# Nanobody replacements against a VOC domain-containing protein

The target was a VOC domain-containing protein from unclassified Candidatus Epulonipiscium.

Target sequence: MLDHINLVVPNLEEAEKFYVGVLGFTISGDFMTPNNVRYLFVTKDGVTYEMVENKDLKVAKVGHIAIRSTDIESDYKELEAKGAKMQGPIGQADFIFNGVRFFFIEAPNGESVEYIQLL

Starting nanobody, numbered sequentially along the chain: QVQLQESGGGLVQAGDSLRLSCAASGRTFSINAMGWFRQAPGKEREFVAASDGKTYYADSVKGRFTISRNNAKNTVYLQMNSLKPEDTAVYYCVAAINFNIFFEFYRAFYDYWGQGTQVTVSS

The two are predicted to dock like this:
Amino acid sequence: MLDHINLVVPNLEEAEKFYVGVLGFTISGDFMTPNNVRYLFVTKDGVTYEMVENKDLKVAKVGHIAIRSTDIESDYKELEAKGAKMQGPIGQADFIFNGVRFFFIEAPNGESVEYIQLL
Amino acid sequence: QVQLQESGGGLVQAGDSLRLSCAASGRTFSINAMGWFRQAPGKEREFVAASDGKTYYADSVKGRFTISRNNAKNTVYLQMNSLKPEDTAVYYCVAAINFNIFFEFYRAFYDYWGQGTQVTVSS
């Protein structure tokens, strides 16, 4: 099940105005890391964008897709055993919702795929 | 746009020390962290160390490697002590615009990468 699409945008305020004000998305989360990076979640009809800002971009890009996991330890072991290119260990972040556990893999064409478990 | 240039790699024996340097040029004012990844033969790139003012290390290098920065020169250093054969890798300088302390291990969150410098540690 798809959890979200990470969308990296040059201007997060403009993206918010467009997705919420023009496309009718609803803000489903708005979080700040301890070092002041904003993570804005917008949702419409089961589609969620996790938006973050990178002012050096000329054009927005998809950073990664995220797959919802119900047992992230089991998913990690299974993917590792299948030879997936693990980007690192299972991490945890407490600034999003009630906390999340996650890991990333690199697909054969270079894109990043996240597995995320909501706590 | 930012360019990163590594230097200081080489061939050393186990137990030796090396110091890597990385100079950043271009639009460096937007960078809020610099660091190092490494890639051993046949392995994936892995996190080594990063600094956003505070320092972060992979467990495998804690106590042996030290990251430092000279902000006036836009330069980051990696002091590598007590080198082991398993430290043999290409070392990449990295920089991030929106560094997030929960994601320091993941190469996808670093916006700029250097060309790499080879470090070889013989037994």

Every structure and binding outcome described here was computed, and none was measured.

## The CDR3 loop

Trial 1 changed F to W at position 109 and Y to N at position 112, both in the binder's third complementarity-determining region (CDR3), and ranked worse than the starting design. Neither version could be placed reliably on the target, so no contacts explained the difference. The starting design remained the reference, the best design so far and the basis for the next trial.

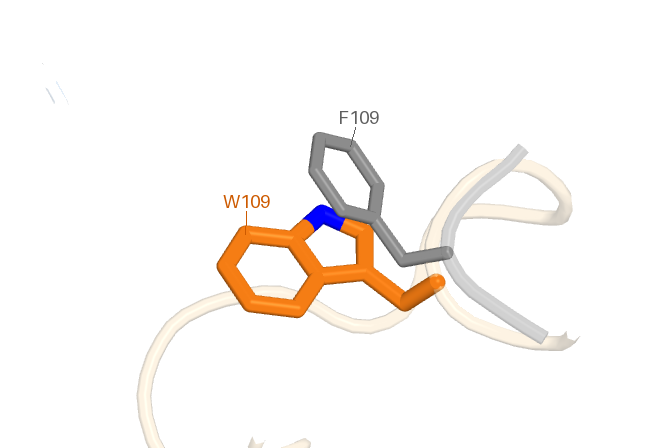
F to W at binder position 109, with the old binder laid onto the new pose, the old side chain gray and the new one orange; target residues, blue in close-ups, are too distant to appear. Here and below, any dashes link polar atoms that lie close in one sampled model; the discussion ignores those that don't recur across predictions.

In trial 2, F to I at CDR3 position 99 was predicted to be damaging. An aromatic ring gave way to a smaller, branched side chain, but the binding geometry was uncertain both before and after, leaving the cause unknown.

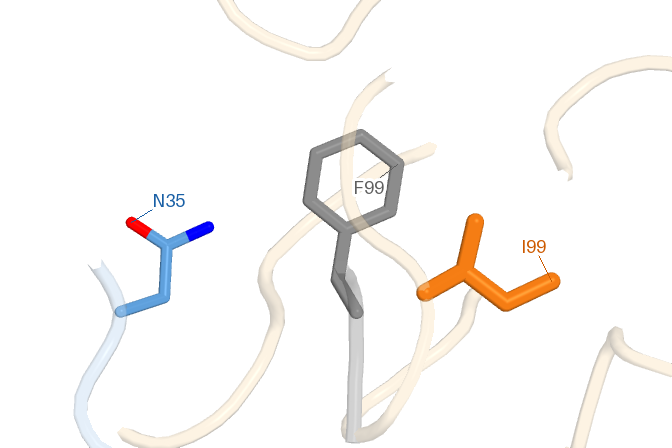
F to I at binder position 99, shown with target N35.

Trial 3 combined I to V at position 97 with R to F at position 107, both in CDR3, and came out ahead in the prediction. The binder now had a defined placement, with its V97 against target N54 and its F107 against target Q87 and E106. Polar side chains such as Q and E have carbon stems on which a ring can rest, which may have suited F107. Neither replacement was tested alone, so the credit belonged to the pair, and both entered the reference.

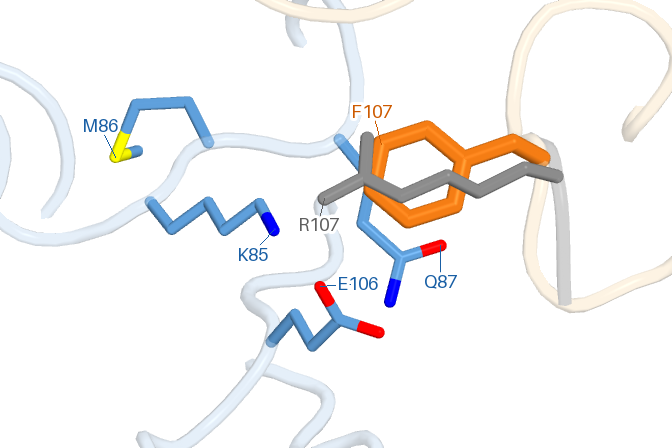
R to F at binder position 107, with target K85, M86, Q87 and E106.

## Around target V37 and the aromatic strand residues

Trial 4 changed N to L at CDR3 position 98, and predicted binding was weaker. Binder N98 had rested against target V37 while hydrogen bonding to the backbone of target E53. Leucine is similar in size, but its side chain cannot form that bond, which may explain why the variant had no dependable pose. N98 was retained.

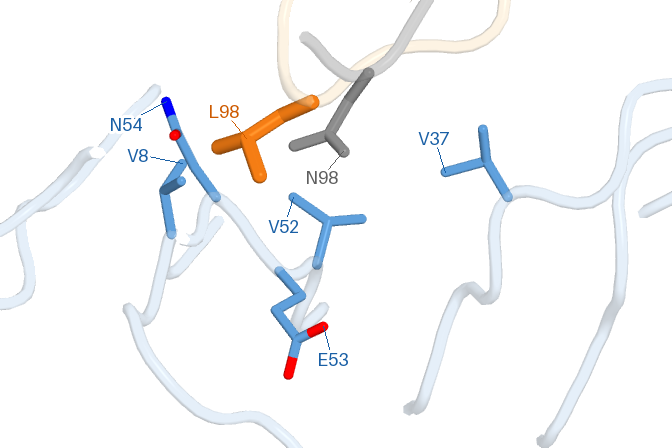
N to L at binder position 98, laid onto the earlier pose near target V37, V52, E53 and N54.

In trial 5, F to L at CDR3 position 103 was predicted to be advantageous. The old ring had touched target Y39 and F102, whereas the leucine lay against target F102 and F104. Binder N100 also gained contact with target Y39. The smaller side chain plausibly kept the hydrophobic character this aromatic patch favored while making room for another loop residue. L103 was carried forward.

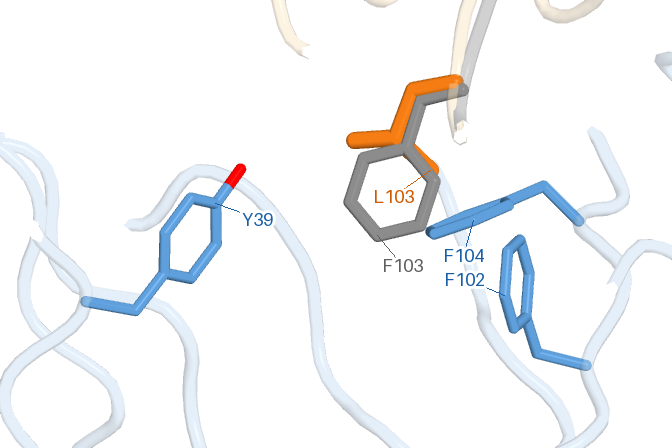
F to L at binder position 103, among target Y39, F102 and F104.

## CDR1 and the contacts near target N35 and Q87

Trial 6 paired F to Q at position 99 with A to Y at position 108, and ranked far worse. In the reference, both CDR3 residues made hydrogen bonds through their backbones, F99 to target N35 and A108 to target Q87. The variant could not be positioned with confidence. A backbone bond can survive a replacement in principle, but it depends on the loop holding its shape, and either new side chain might have disturbed that. Both were dropped.

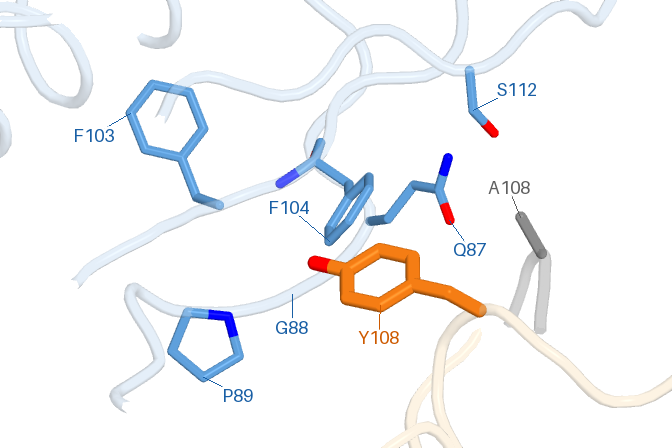
A to Y at binder position 108, laid onto the earlier pose near target Q87, F104 and S112.

With R to H at CDR1 position 27 and N to Y at CDR3 position 98, trial 7 came out behind the reference. Binder R27 had only grazed target D56, while binder N98 had made its contacts with target V37 and the E53 backbone. No reliable placement emerged afterwards. Losing the compact amide at position 98 was a plausible cause, consistent with trial 4, although the two effects could not be separated.

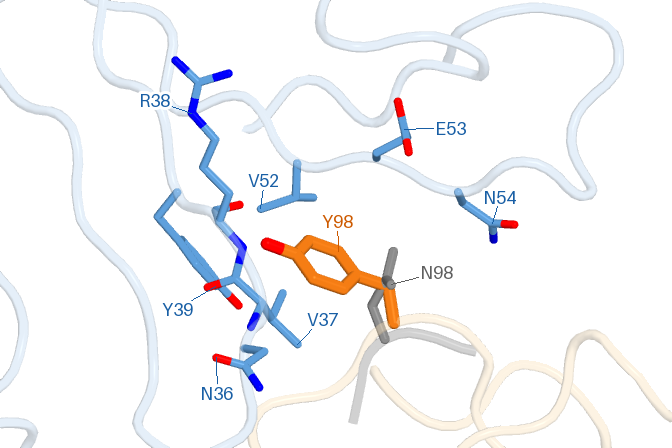
N to Y at binder position 98, laid onto the earlier pose beside target V37, Y39, E53 and N54.

Trial 8 changed A to S at position 108, and predicted binding was stronger. Binder S108 kept the backbone bond to target Q87 and added hydrogen bonds to target Q87 and S112. Serine adds only a hydroxyl to alanine, apparently enough to reach these polar partners without crowding them. Elsewhere, binder R27 gained a salt bridge with target D56, which may also have contributed. This design became the reference.

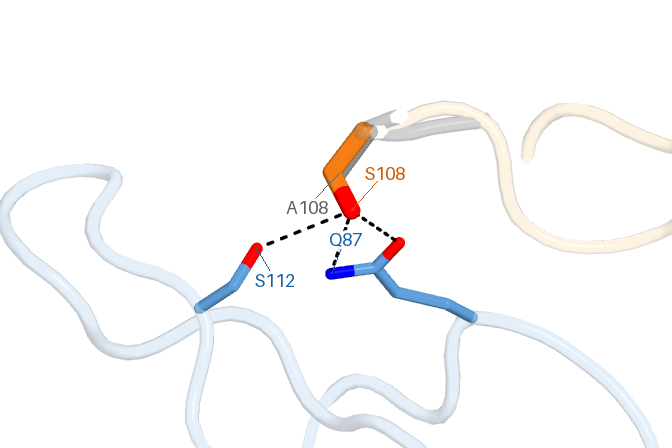
A to S at binder position 108, with target Q87 and S112.

In trial 9, F to D at CDR1 position 29 together with F to L at position 99 was predicted to be highly damaging. Binder F29 had made no consistent target contact, and binder F99 had bonded through its backbone to target N35. The variant's pose was uncertain. A hydrophobic residue such as F29 can support the nanobody's own fold, but this pair could not show whether that mattered. The reference stood.

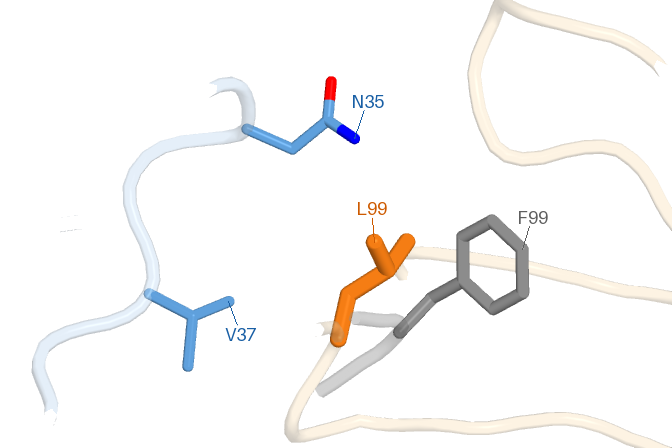
F to L at binder position 99, with target N35 and V37.

Trial 10 made the F to L replacement at position 99 alone and ranked far worse than the reference. The arrangement containing the backbone bond to target N35 gave way to an unresolved one. L99 was therefore enough to cause a large setback in this sequence, even with binder F29 intact, although the backbone contact did not reveal why.

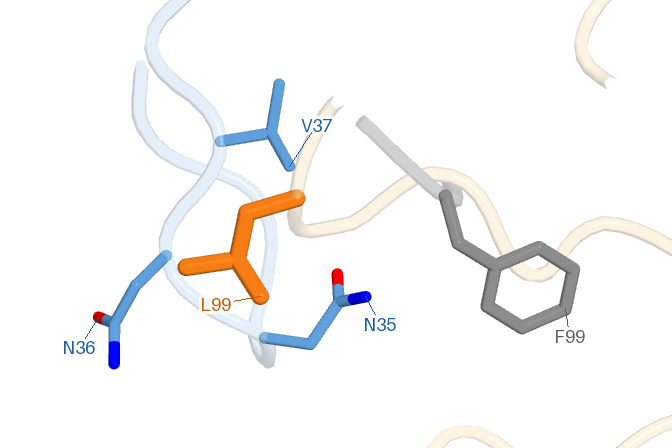
F to L at binder position 99, laid onto the earlier pose beside target N35, N36 and V37.

Trial 11 combined F to L at position 99 with E to K at CDR3 position 104, and ranked better than the reference. Binder L99 kept the backbone bond to target N35, and position 104 had no persistent target contact before or after. Around them, binder N100 gained contact with target T33, and the backbones of binder I101 and F107 bonded to target N35 and Q87, respectively. Binder I101 lost its packing against target P34.

The only difference from trial 10 was K104, so the charge reversal accounted for the recovery when L99 was present. It may have altered the loop's preferred shape or its longer-range electrostatics. Whether K104 would have helped alongside F99 was not tested. Both replacements joined the reference.

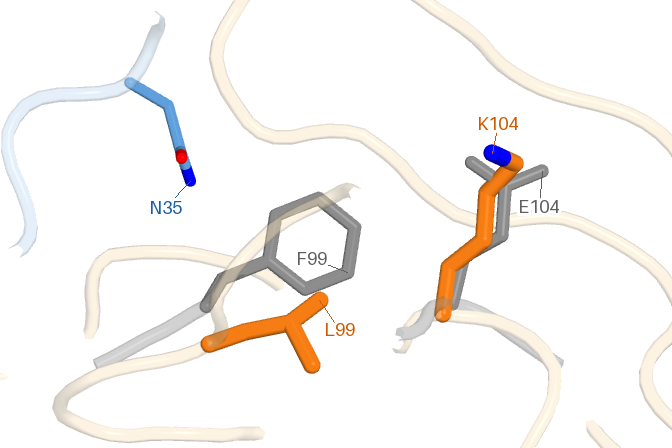
F to L at binder position 99 and E to K at position 104, shown with target N35.

## CDR3 across the target's strands and loops

Trial 12 changed N to F at position 98 and Y to H at position 106, and predicted binding was much weaker. Binder Y106 had packed against target Q87, G88, F102, F103 and F104, and hydrogen bonded to the backbones of target P89, G91 and F102. Histidine is shorter and lacks tyrosine's hydroxyl, while F98 could not supply the side-chain bond that N98 had made to the target E53 backbone. Either loss could have contributed, and the variant, which had no trustworthy placement, was set aside.

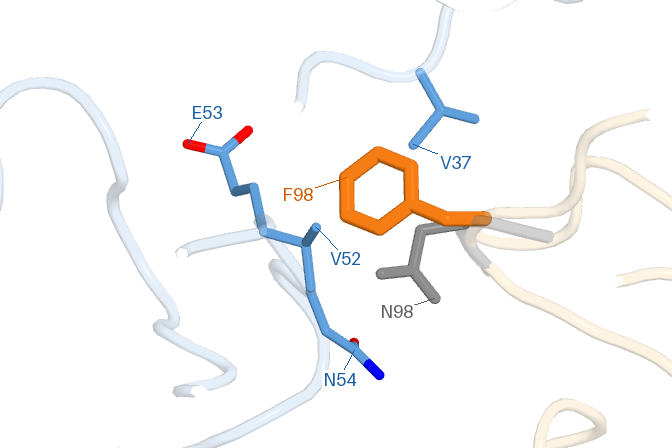
N to F at binder position 98, laid onto the earlier pose with target V37, V52, E53 and N54.

In trial 13, V to Y at position 97 and S to R at position 108 came out far behind the reference. Binder V97 had touched target N54 and D56, whereas Y97 touched N54 and K55. Binder R108 lay against target S112 and bonded to the target G110 backbone, but lacked serine's hydrogen bonds to Q87 and S112. Binder S30 also lost its bond to target D56, and binder F107 lost its backbone bond to target Q87 and its packing on target E106. The added bulk may have displaced the binder enough to spread the damage beyond the replaced positions.

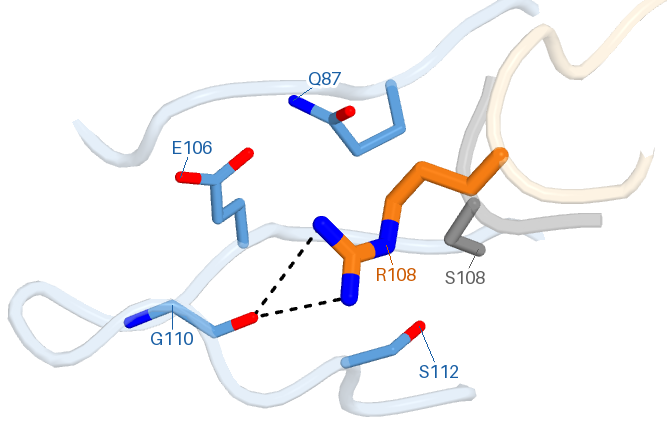
S to R at binder position 108, with target Q87, E106, G110 and S112.

Trial 14 introduced N to Y at position 98 and N to T at position 100, a pair predicted to be severely damaging. In the reference, binder N98 met target V37 and E53, while binder N100 packed against target T33, Y39 and F95 and hydrogen bonded to Y39. The variant adopted a different pose. Its Y98 made extensive contacts, including packing on target F95, F102 and F104 and hydrogen bonds to target Y39, E50 and E114. Its T100 touched target N6 and bonded to target H64. A well-surrounded tyrosine apparently could not make up for leaving the earlier arrangement, and the reference was kept.

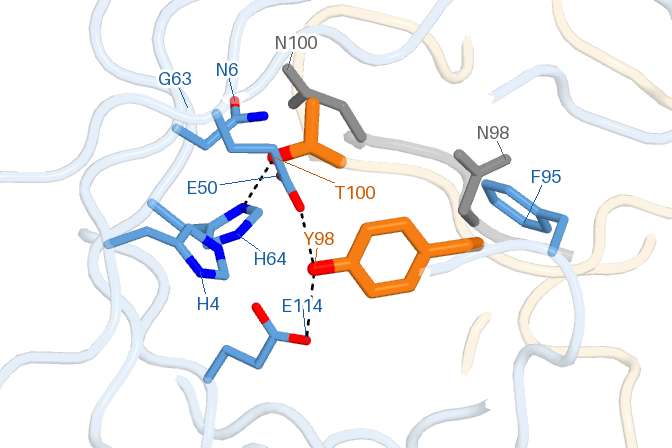
N to Y at binder position 98 and N to T at position 100, with the old binder laid onto the new pose near target N6, E50, H64, F95 and E114.

Trial 15 changed L to K at position 99 and L to R at position 103, and ranked far worse. Binder L99 had made the backbone bond to target N35, and binder L103 had covered target F102 and F104. With both now positively charged, the prediction settled on no clear pose. Burying arginine in the hydrophobic contact could have been costly, though K99 may have contributed too. Both leucines stayed.

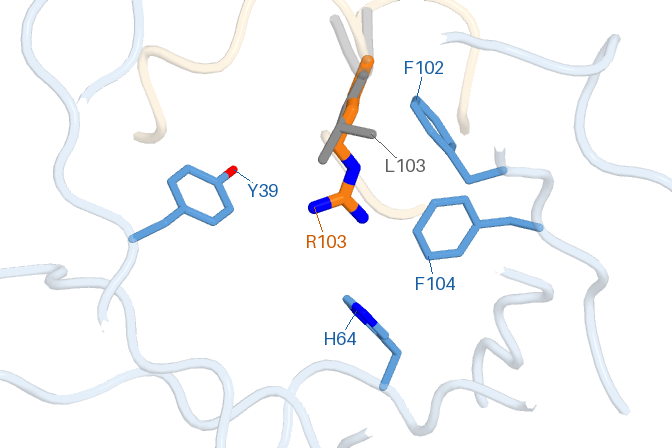
L to R at binder position 103, with target Y39, H64, F102 and F104.

For trial 16, with F to Y at CDR3 position 102 and Y to N at position 106, predicted binding was far weaker. Binder Y102 preserved the old ring's contacts with target P34, A93 and F95 and added target Q92. Binder N106, however, only touched target F104 and bonded to the target Q87 backbone, and binder F107 lost its backbone bond to target Q87. The contacts pointed to the loss of Y106 as the likelier cause, without isolating it. Neither replacement was kept.

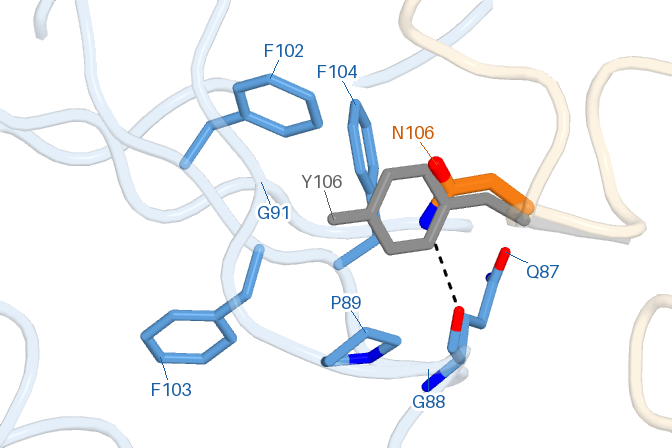
Y to N at binder position 106, with target Q87, G88, P89, G91, F102, F103 and F104.

Trial 17 joined N to L at position 98 with S to A at position 108, and came out far behind in the prediction. The binder shifted to another pose. Its position 98 left target V37 and E53 for target Y39, F95 and F102, while its position 108 left target Q87 and S112 for a backbone bond to target N35. Both replacements removed hydrogen-bonding side chains, suggesting that these had helped hold the loop in register, in agreement with trials 4 and 8.

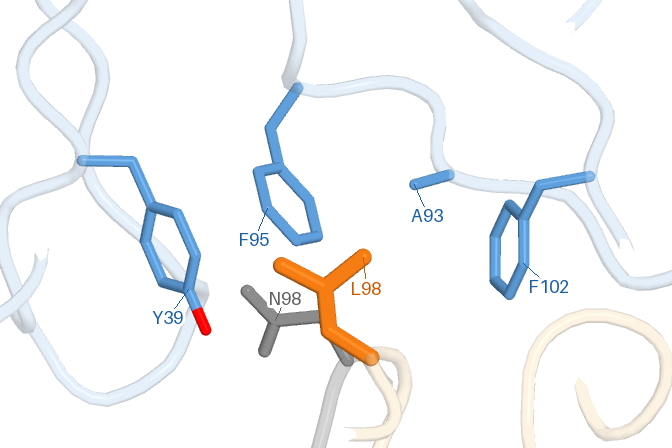
N to L at binder position 98, with the old binder laid onto the new pose near target Y39, A93, F95 and F102.

## The whole interface

The best design was the reference from trial 11, which ranked far better than the start and had a confidently predicted interface. It carried I to V at position 97, F to L at 99, F to L at 103, E to K at 104, R to F at 107 and A to S at 108.

Final sequence: QVQLQESGGGLVQAGDSLRLSCAASGRTFSINAMGWFRQAPGKEREFVAASDGKTYYADSVKGRFTISRNNAKNTVYLQMNSLKPEDTAVYYCVAAVNLNIFLKFYFSFYDYWGQGTQVTVSS

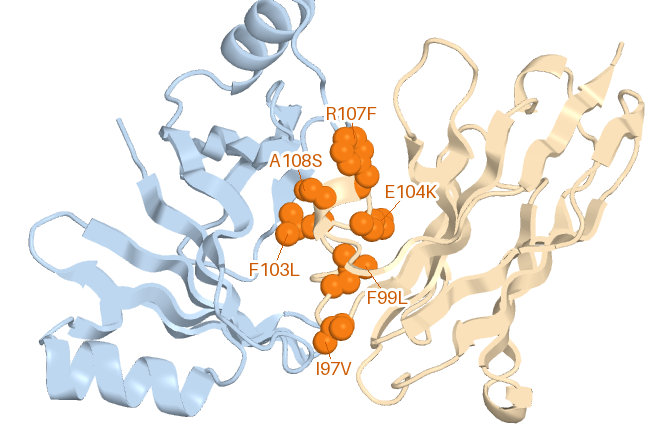
The whole final complex, with the target pale blue, the binder pale orange and the side chains that differ from the start as orange spheres.

The predictions favored a CDR3 that covered the target's aromatic residues with hydrophobic side chains. Binder Y106 was central, combining broad packing with bonds to the target backbone. Leucine was preferred to phenylalanine at binder position 103, against target F102 and F104. Binder rings filled out the surface, with F102 on target P34, A93 and F95, F105 on target P89, and F109 on target H64 and F104, although their individual importance was not isolated.

Around this patch, the predictions favored compact polar binder residues: N98 for the target E53 backbone, N100 for target Y39, and S108 for target Q87 and S112. Binder V97 and F107 were favored as a pair, and L99 only alongside K104. Further modelled support came from binder Q1, S30 and Y112 at target D56, binder D111 at target N54, and a salt bridge from framework R45 to target E106.

The changes to avoid, according to the predictions, were hydrophobic or aromatic residues at binder position 98 and the lone replacement of F99 by I or L. Paired trials also argued, less directly, against shortening Y106, enlarging positions 97 and 108, and placing positive charges at both 99 and 103.